Scientist: The target is D-aminoacyl-tRNA deacylase from Ruegeria pomeroyi: MRALIQRVSHASVTVDGVVVGQTGPGLLVLVCAMAGDGEAQADQLAAKIARLRIFKDEAGKMNRSVLDIGGAALVVSQFTLAADTRSGNRPGFSSAAPPAEGERIYEYFAAQLAAQGVPVETGRFGADMKVELLNDGPVTIWMDI

The starting minibinder is: GKKTVIIDAQSEERIKILKELEKNLSVYKKMTAKVDGNRLTITYDEDKSPSGTLMLESILDELAKKGLVERSEVDKFYAGPDEVTIALN

In silico complex, binder last:
């Protein structure tokens, strides 16, 4: 299961001109279920993201998690994180979970991140999403569980 | 603009693949995928369904890689006609 995590001062997702999810200070989490991923991968990823120390403490060191600062997360499905860019005219995405299974694991992951104590809002799976964010840093972390 | 992709199963055994495609493409709300007999019909506006279009492209490329469709027919899809019919072997 893959995630691209950005530290944000704010982020939002718009579908058909309507904001469907947003966050203030916290995380934008782009996430992709890979072929063969299950609830175990989603559980591990949720636990790691909730405790990822990328927020500054009072001494200016990245010793705080999103939990420690009382921050929130905006979770957005992104199957293009499965991209194979090695060759060909277009990136291949065959390593991504099939869309129906990907939706199930995405929803499970978002629920598990919320269960860690992080307030979670989501994009809309399978929708054409406009994602707006301010990466505060920048700080961008790749995870592949 | 409005696009139509027809995947035409060349055997009854391939209808299971069409039904799986129907299920997986139906998650895209701006895309319609319907199986009727040996035929899957996919209709969408490519300007309003870029995620669904990209997934459909990935599926067609994978089917060609597996030898289940001819690469030349997938090339016709990429040429951008309003309608294309692809044989699923």
């Amino acid at each position: 299961m893959r995630a691209l995590i950005q530290r944000v001062s704010h982020a939002s997702v718009t579908v058909d001109g309507v904001v469907v999810g947003q966050t203030g200070p916290g995380l934008l989490v782009l996430v992709c279920a890979m072929a063969g991923d299950g609830e175990a991968q989603a559980d591990q990823l949720a636990a790691k993201i909730a405790r990822l120390r990328i927020f500054k403490d009072e001494a200016g060191k990245m010793n705080r998690s999103v939990l420690d600062i009382g921050g929130a997360a905006l979770v957005v499905s992104q199957f293009t994180l499965a991209a194979d860019t090695r060759s060909g005219n277009r990136p291949g995405f065959s390593s991504a979970a099939p869309p129906a299974e990907g939706e199930r694991i995405y929803e499970y992951f978002a629920a598990q991140l919320a269960a860690q104590g992080v307030p979670v809002e989501t994009g809309r799976f399978g929708a054409d999403m406009k994602v707006e964010l301010l990466n505060d840093g920048p700080v961008t972390i790749w995870m592949d569980i | 603009g409005k696009k139509t992709v027809i995947i035409d199963a060349q055997s009854e055994e391939r209808i299971k693949i069409l039904k799986e495609l129907e299920k997986n493409l139906s998650v895209y709300k701006k895309m319609t995928a319907k199986v009727d007999g040996n035929r899957l019909t996919i209709t969408y506006d490519e300007d309003k369904s870029p995620s669904g279009t990209l997934m459909l492209e990935s599926i067609l490329d994978e089917l060609a890689k597996k030898g289940l469709v001819e690469r030349s027919e997938v090339d016709k899809f990429y040429a951008g006609p309003d309608e294309v019919t692809i044989a699923l072997n």

Colleague: All structures and binding effects discussed here are predicted by computation, not measured in a laboratory.

Scientist: What does Leu54Ile do in the binder's second helix?

Colleague: It scores about level with the starting design, which stays as the working design. Leu54 rests against the target's Phe79, and isoleucine also reaches Phe93. Either hydrophobic shape seems to suit these aromatic rings.

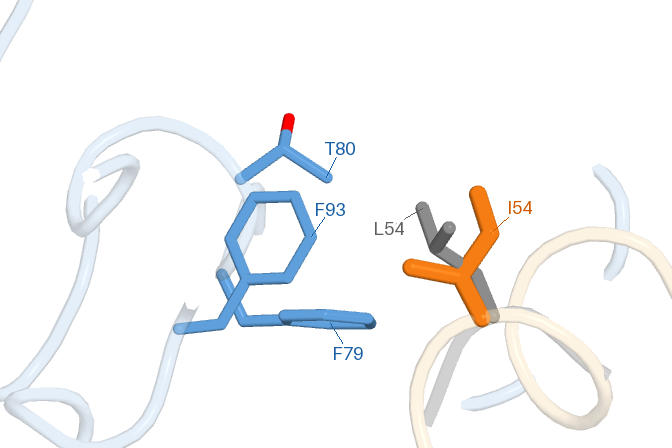
Leu54Ile, with the old side chain in gray, the new one in orange, and target Phe79, Thr80 and Phe93 in blue. The close-ups each come from a single predicted structure, whose polar contacts are dashed; a bond that most other predictions lack is treated as absent in the text.

Scientist: And Lys30Asn, in the loop after the first helix?

Colleague: This mutant is expected to be a stronger binder and becomes the working design. The salt bridge to target Asp16 goes, and Asn30 has no lasting partner. However, binder Lys29 now meets target Arg124 and Gly126, with a backbone hydrogen bond to the latter. The loop may settle better this way.

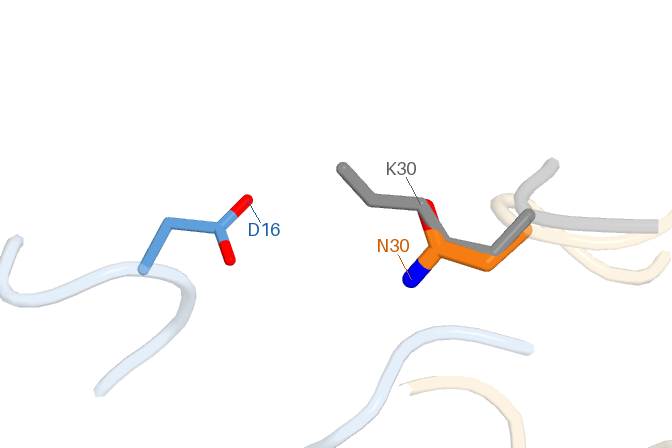
Lys30Asn, shown with target Asp16.

Scientist: What about Tyr28Phe, in the same loop?

Colleague: It scores about the same, so it isn't kept. Without its hydroxyl, the ring still touches target Pro99 and Gly126 and adds Phe79, while binder Ser58 hydrogen-bonds to the target's Phe93 backbone. Binder Lys29 trades its packing on target Arg124 for a close approach of like charges, possibly offsetting those gains.

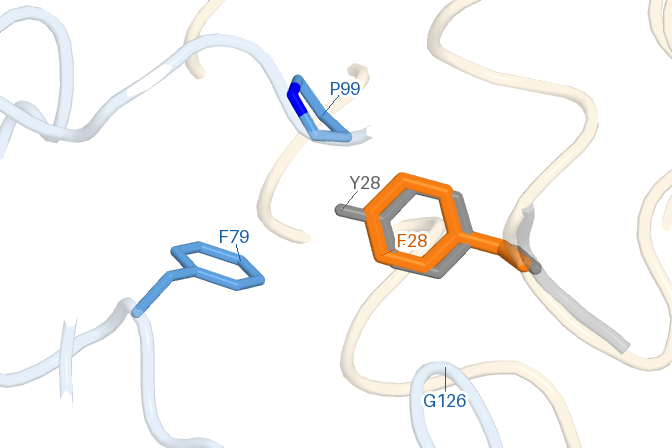
Tyr28Phe with target Phe79, Pro99 and Gly126.

Scientist: How does Gly1Ser/Asn24Ala/Lys29Asp/Lys48Ala fare?

Colleague: It scores far below the working design and is dropped. It cannot be placed reliably on the target, so its contacts are unknown. Binder Asn24 had rested on target Pro98 and Pro99 and hydrogen-bonded to the Ala100 backbone. Losing that amide could matter, but no mutation is isolated here.

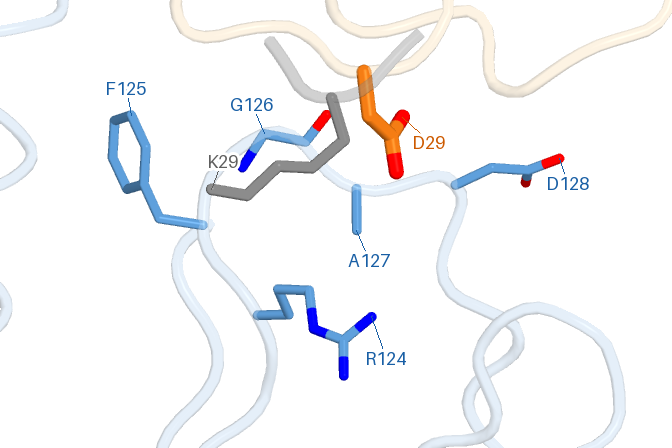
Lys29Asp with the target loop from Arg124 to Asp128.

Scientist: What happens with Lys29Gln alone?

Colleague: Predicted binding is essentially unchanged, and lysine stays. Glutamine preserves the backbone bond to target Gly126 and the contact with Ala127, and hydrogen-bonds to Asp16. Packing on Arg124 goes, however, and binder Asn24 and Val27 lose touch with target Pro98 and Pro99, respectively.

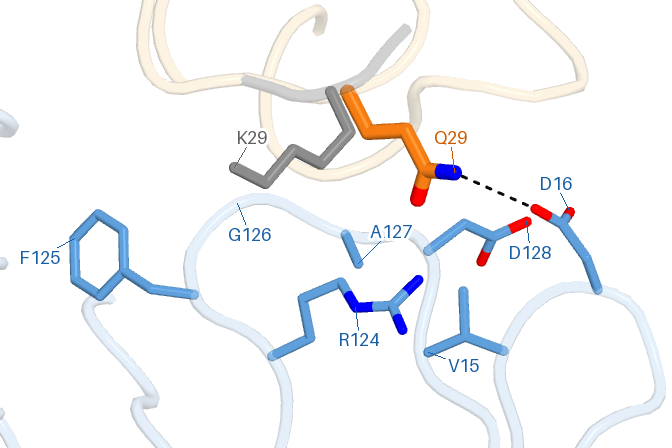
Lys29Gln with target Val15, Asp16 and Arg124 through Asp128.

Scientist: And Asn24Trp/Lys29Asn/Ser51Glu/Tyr78Gln?

Colleague: That is expected to be a much weaker binder, and it is set aside. No dependable bound arrangement emerges. Tryptophan may be too bulky where Asn24 met the target's prolines, and glutamine removes the ring that lay against target Arg90, but the cause remains uncertain.

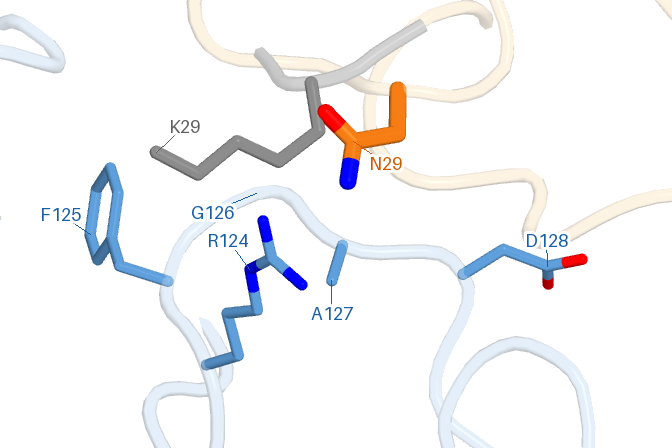
Lys29Asn with target Arg124 through Asp128.

Scientist: What comes of Glu12Pro/Lys29Gln/Ile59Met?

Colleague: It scores slightly above the working design and replaces it. In the second helix, Met59 reaches target Pro99, where isoleucine had no steady contact. Binder Gln29 keeps the backbone bond to target Gly126, and position 12 stays out of the interface. Methionine's longer reach is a plausible explanation, though it isn't tested alone.

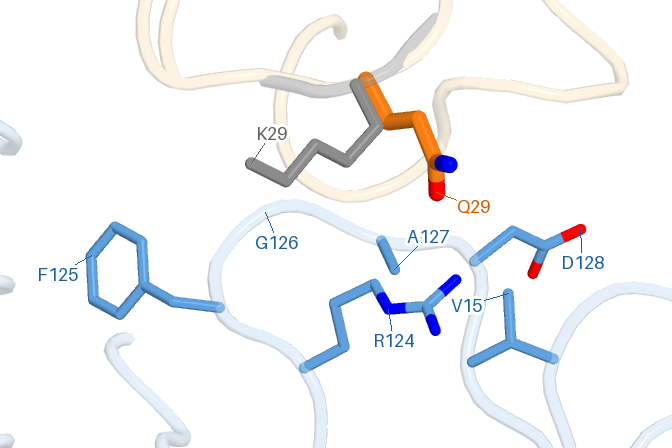
Lys29Gln with target Val15 and Arg124 through Asp128.

Scientist: How about Asn30Gly/Leu54Met/Tyr78Leu?

Colleague: It scores on a par with the working design, which stands. Binder position 54 shifts from target Phe79 to Phe93, and position 30 still lacks a partner. Leu78, in the third helix, only grazes target Arg90, but binder Glu57 forms a salt bridge there and Ser58 bonds to the target's Phe93 backbone. Gains and losses may cancel.

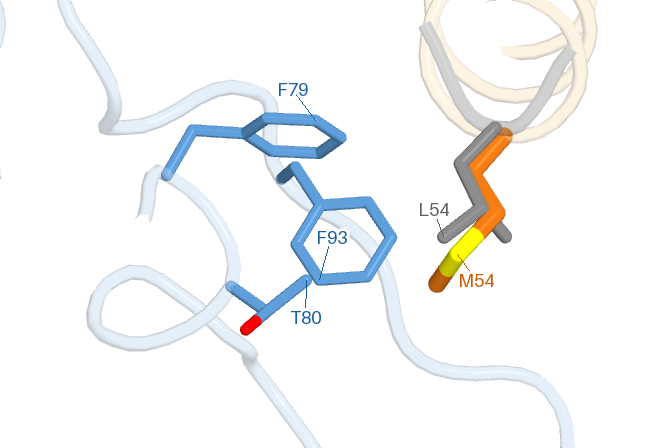
Leu54Met with target Phe79, Thr80 and Phe93.

Scientist: And Asp47Glu/Leu54Met/Tyr78Leu?

Colleague: No real change in binding is predicted, so nothing carries forward. Met54 now spans target Phe79, Thr80 and Phe93, while position 47 still only brushes target Asp128. Binder Glu57 again pairs with target Arg90, perhaps compensating for the missing tyrosine ring.

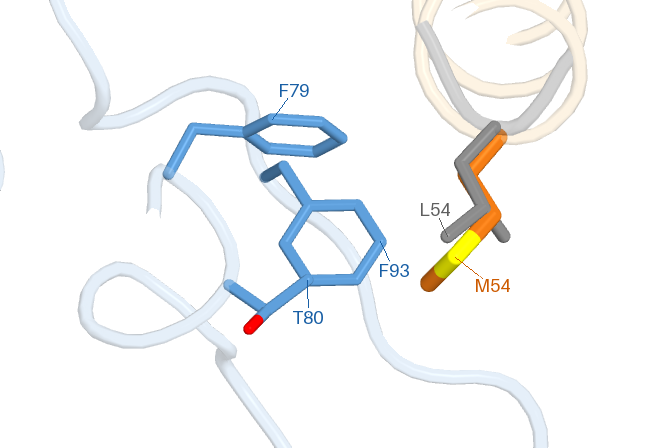
Leu54Met alongside target Phe79, Thr80 and Phe93.

Scientist: What does Tyr78Glu do by itself?

Colleague: It scores about the same, and tyrosine is retained. Glutamate replaces ring packing against target Arg90 with a salt bridge. Arginine offers both a flat face and a positive charge, which may explain why either partner serves.

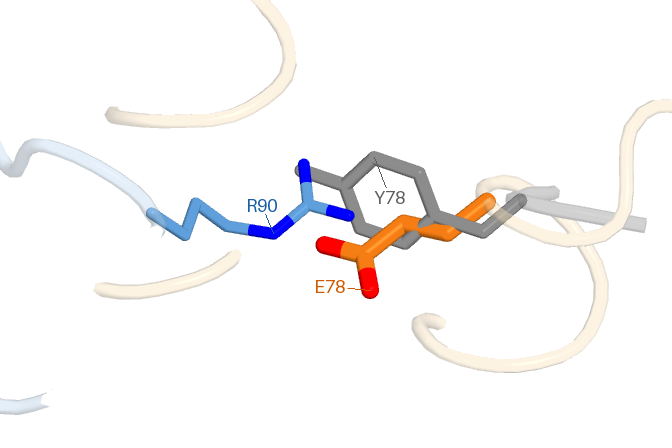
Tyr78Glu with target Arg90.

Scientist: How does Tyr28Phe/Ser49Thr/Pro50Glu/Leu54Met compare?

Colleague: It is expected to be a stronger binder and takes over as the working design. Phe28 adds contact with target Phe79, and Met54 covers Phe79 and Thr80. The backbones of binder Thr49, Glu50 and Ser51 now hydrogen-bond to target Asp128, as does the Ser51 side chain. Replacing proline frees a backbone NH at the start of the second helix, a natural site for a carboxylate. Still, no single mutation can take the credit, and Tyr28Phe alone made little difference earlier.

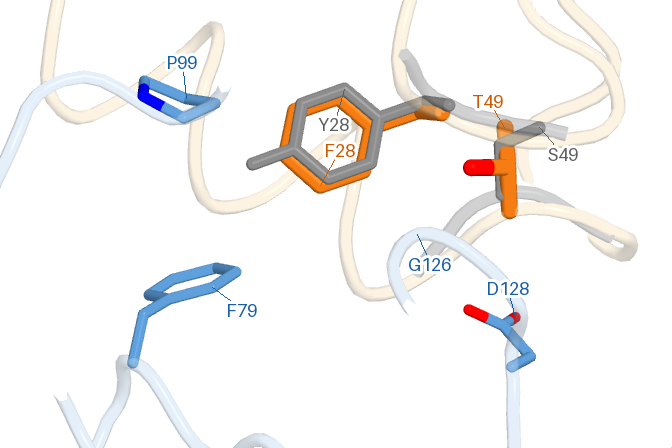
Tyr28Phe and Ser49Thr with target Phe79, Pro99, Gly126 and Asp128.

Scientist: What about Lys23Gly/Val27Leu/Gln29Ile/Lys48Tyr?

Colleague: This mutant scores far below the working design and is discarded. Gly23 loses lysine's contact with target Ala100, and glycine may also loosen the first helix. Ile29 keeps the backbone bond to target Gly126 but cannot make glutamine's hydrogen bonds to Asp16 and Arg124. Leu27 and Tyr48 keep their predecessors' partners. Several losses may add up.

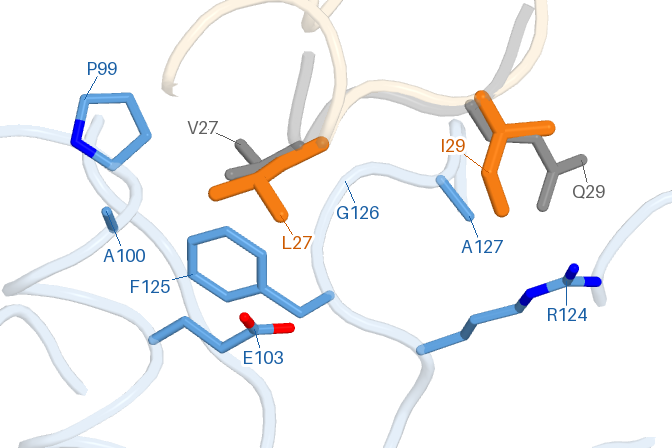
Gln29Ile and Val27Leu with target Pro99, Ala100, Glu103 and Arg124 through Ala127.

Scientist: And Gln29Asp/Ser51Gly/Gly80Asp?

Colleague: It scores roughly level, leaving the working design in place. Asp29 forms a salt bridge with target Arg124, and binder position 80 stays clear of the interface. The hydrogen bonds from binder positions 49 to 51 to target Asp128 disappear. Either the salt bridge compensates, or those bonds matter less than they seem to.

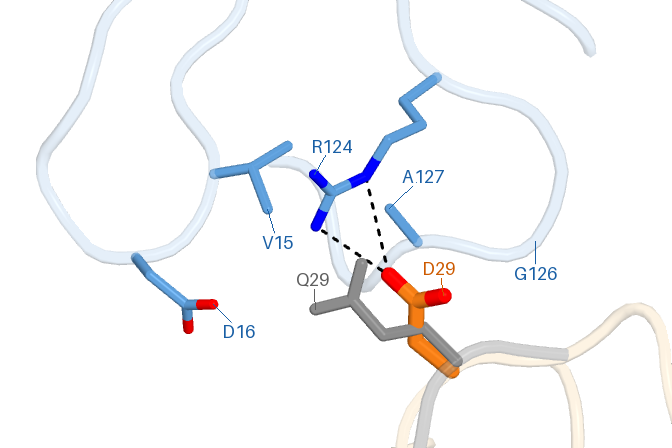
Gln29Asp with target Val15, Asp16, Arg124, Gly126 and Ala127.

Scientist: What is the outcome of Asn24Asp/Gln29Ala/Thr49Asn/Met54Leu?

Colleague: A much weaker binder is expected, so it isn't adopted. Asp24 keeps asparagine's contacts, though its charge may be costly beside the target's prolines. Ala29 retains only the backbone bond to target Gly126. Asn49 also bonds to Gly126, while the network around target Asp128 is lost, and Leu54 swaps target Thr80 for Phe93. This time, position 29 offers no apparent compensation.

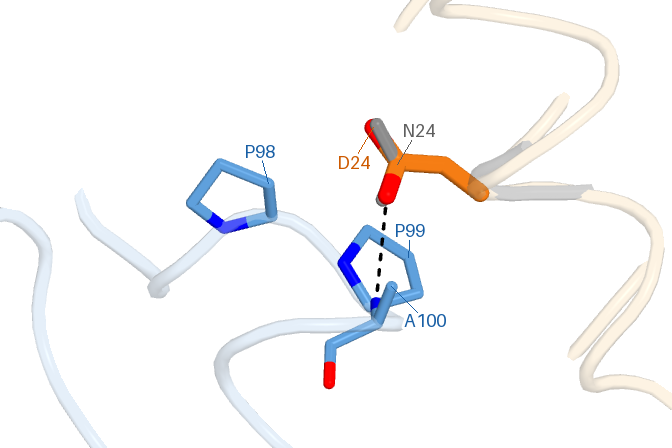
Asn24Asp with target Pro98, Pro99 and Ala100.

Scientist: How about Asn24Ala/Glu50Asp/Ser51Ala/Ser58Ala?

Colleague: It scores far below the working design, which is kept. Its placement is too uncertain to read contacts from. The alanines remove side chains that had hydrogen-bonded to target Asp128 and the backbones of Ala100 and Phe93, a plausible combined cost.

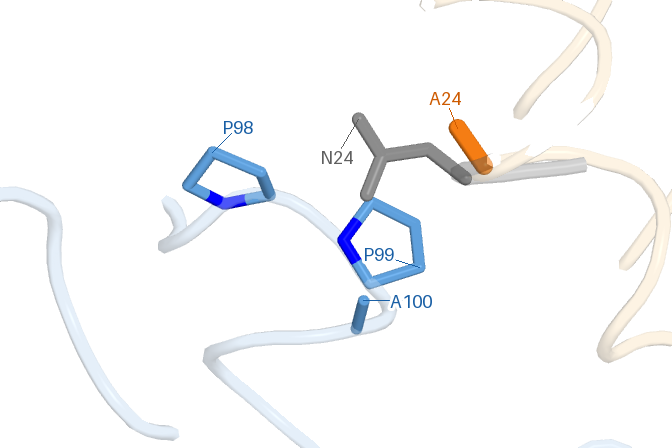
Asn24Ala with target Pro98, Pro99 and Ala100.

Scientist: And Phe28Asn/Glu50Tyr/Met55Val/Tyr78Asp?

Colleague: It is expected to be a far weaker binder and is left behind, with no trustworthy model of the complex. Binder Phe28 and Met55 both lay against target Phe79 and Pro99. A polar asparagine and a shorter valine might leave that patch poorly covered, although the other mutations may contribute.

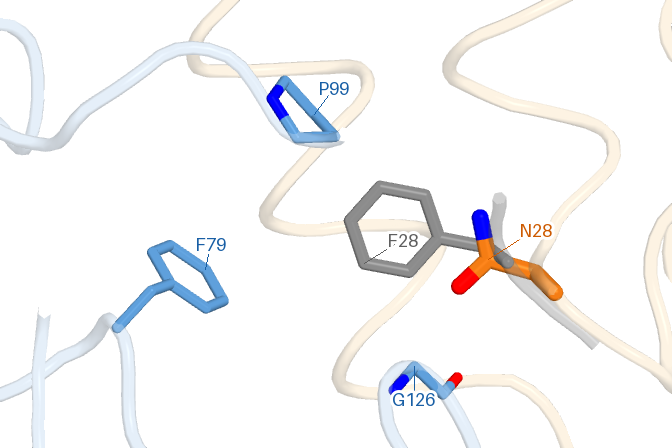
Phe28Asn with target Phe79, Pro99 and Gly126.

Scientist: Which design comes out best overall?

Colleague: The one carrying Glu12Pro/Tyr28Phe/Lys29Gln/Lys30Asn/Ser49Thr/Pro50Glu/Leu54Met/Ile59Met. It scores far above the start, with moderate confidence in its predicted interface. Its sequence is: GKKTVIIDAQSPERIKILKELEKNLSVFQNMTAKVDGNRLTITYDEDKTESGTMMLESMLDELAKKGLVERSEVDKFYAGPDEVTIALN

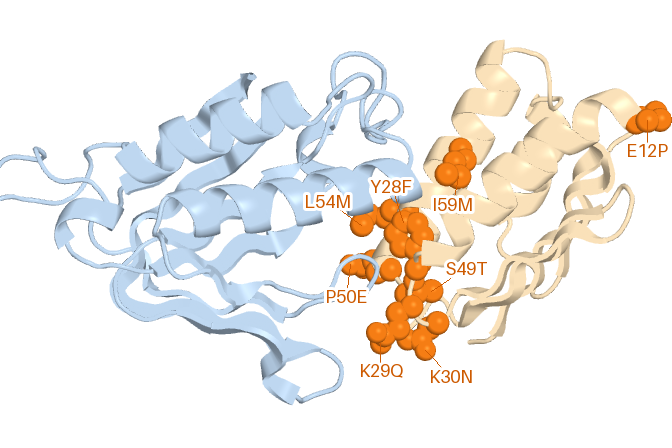
The final complex, with the target in pale blue, the binder in pale orange and side chains that differ from the start as orange spheres.

Scientist: So what does this target want from a binder?

Colleague: The predictions favor hydrophobic cover for target Phe79 and Pro99, supplied by binder Val27, an aromatic ring at 28 and methionines at 54, 55 and 59. Position 54 also tolerates leucine or isoleucine.

Around that patch, they favor small polar groups such as binder Asn24 and Ser58, which bond to the target's backbone. Binder position 29 pairs its backbone with target Gly126 and can accommodate lysine, glutamine or aspartate, depending on context. Asparagine is preferred to lysine at 30, the only improvement traced to a single mutation. Free backbone NH groups at 49 to 51 suit target Asp128 but appear dispensable in some settings, and either tyrosine or glutamate at 78 suits target Arg90.

The predictions discourage replacing binder Asn24, putting glycine at 23, making 29 nonpolar, or shrinking 28 and 55. Each of those warnings comes from mutants with several changes, so the individual costs remain inferences.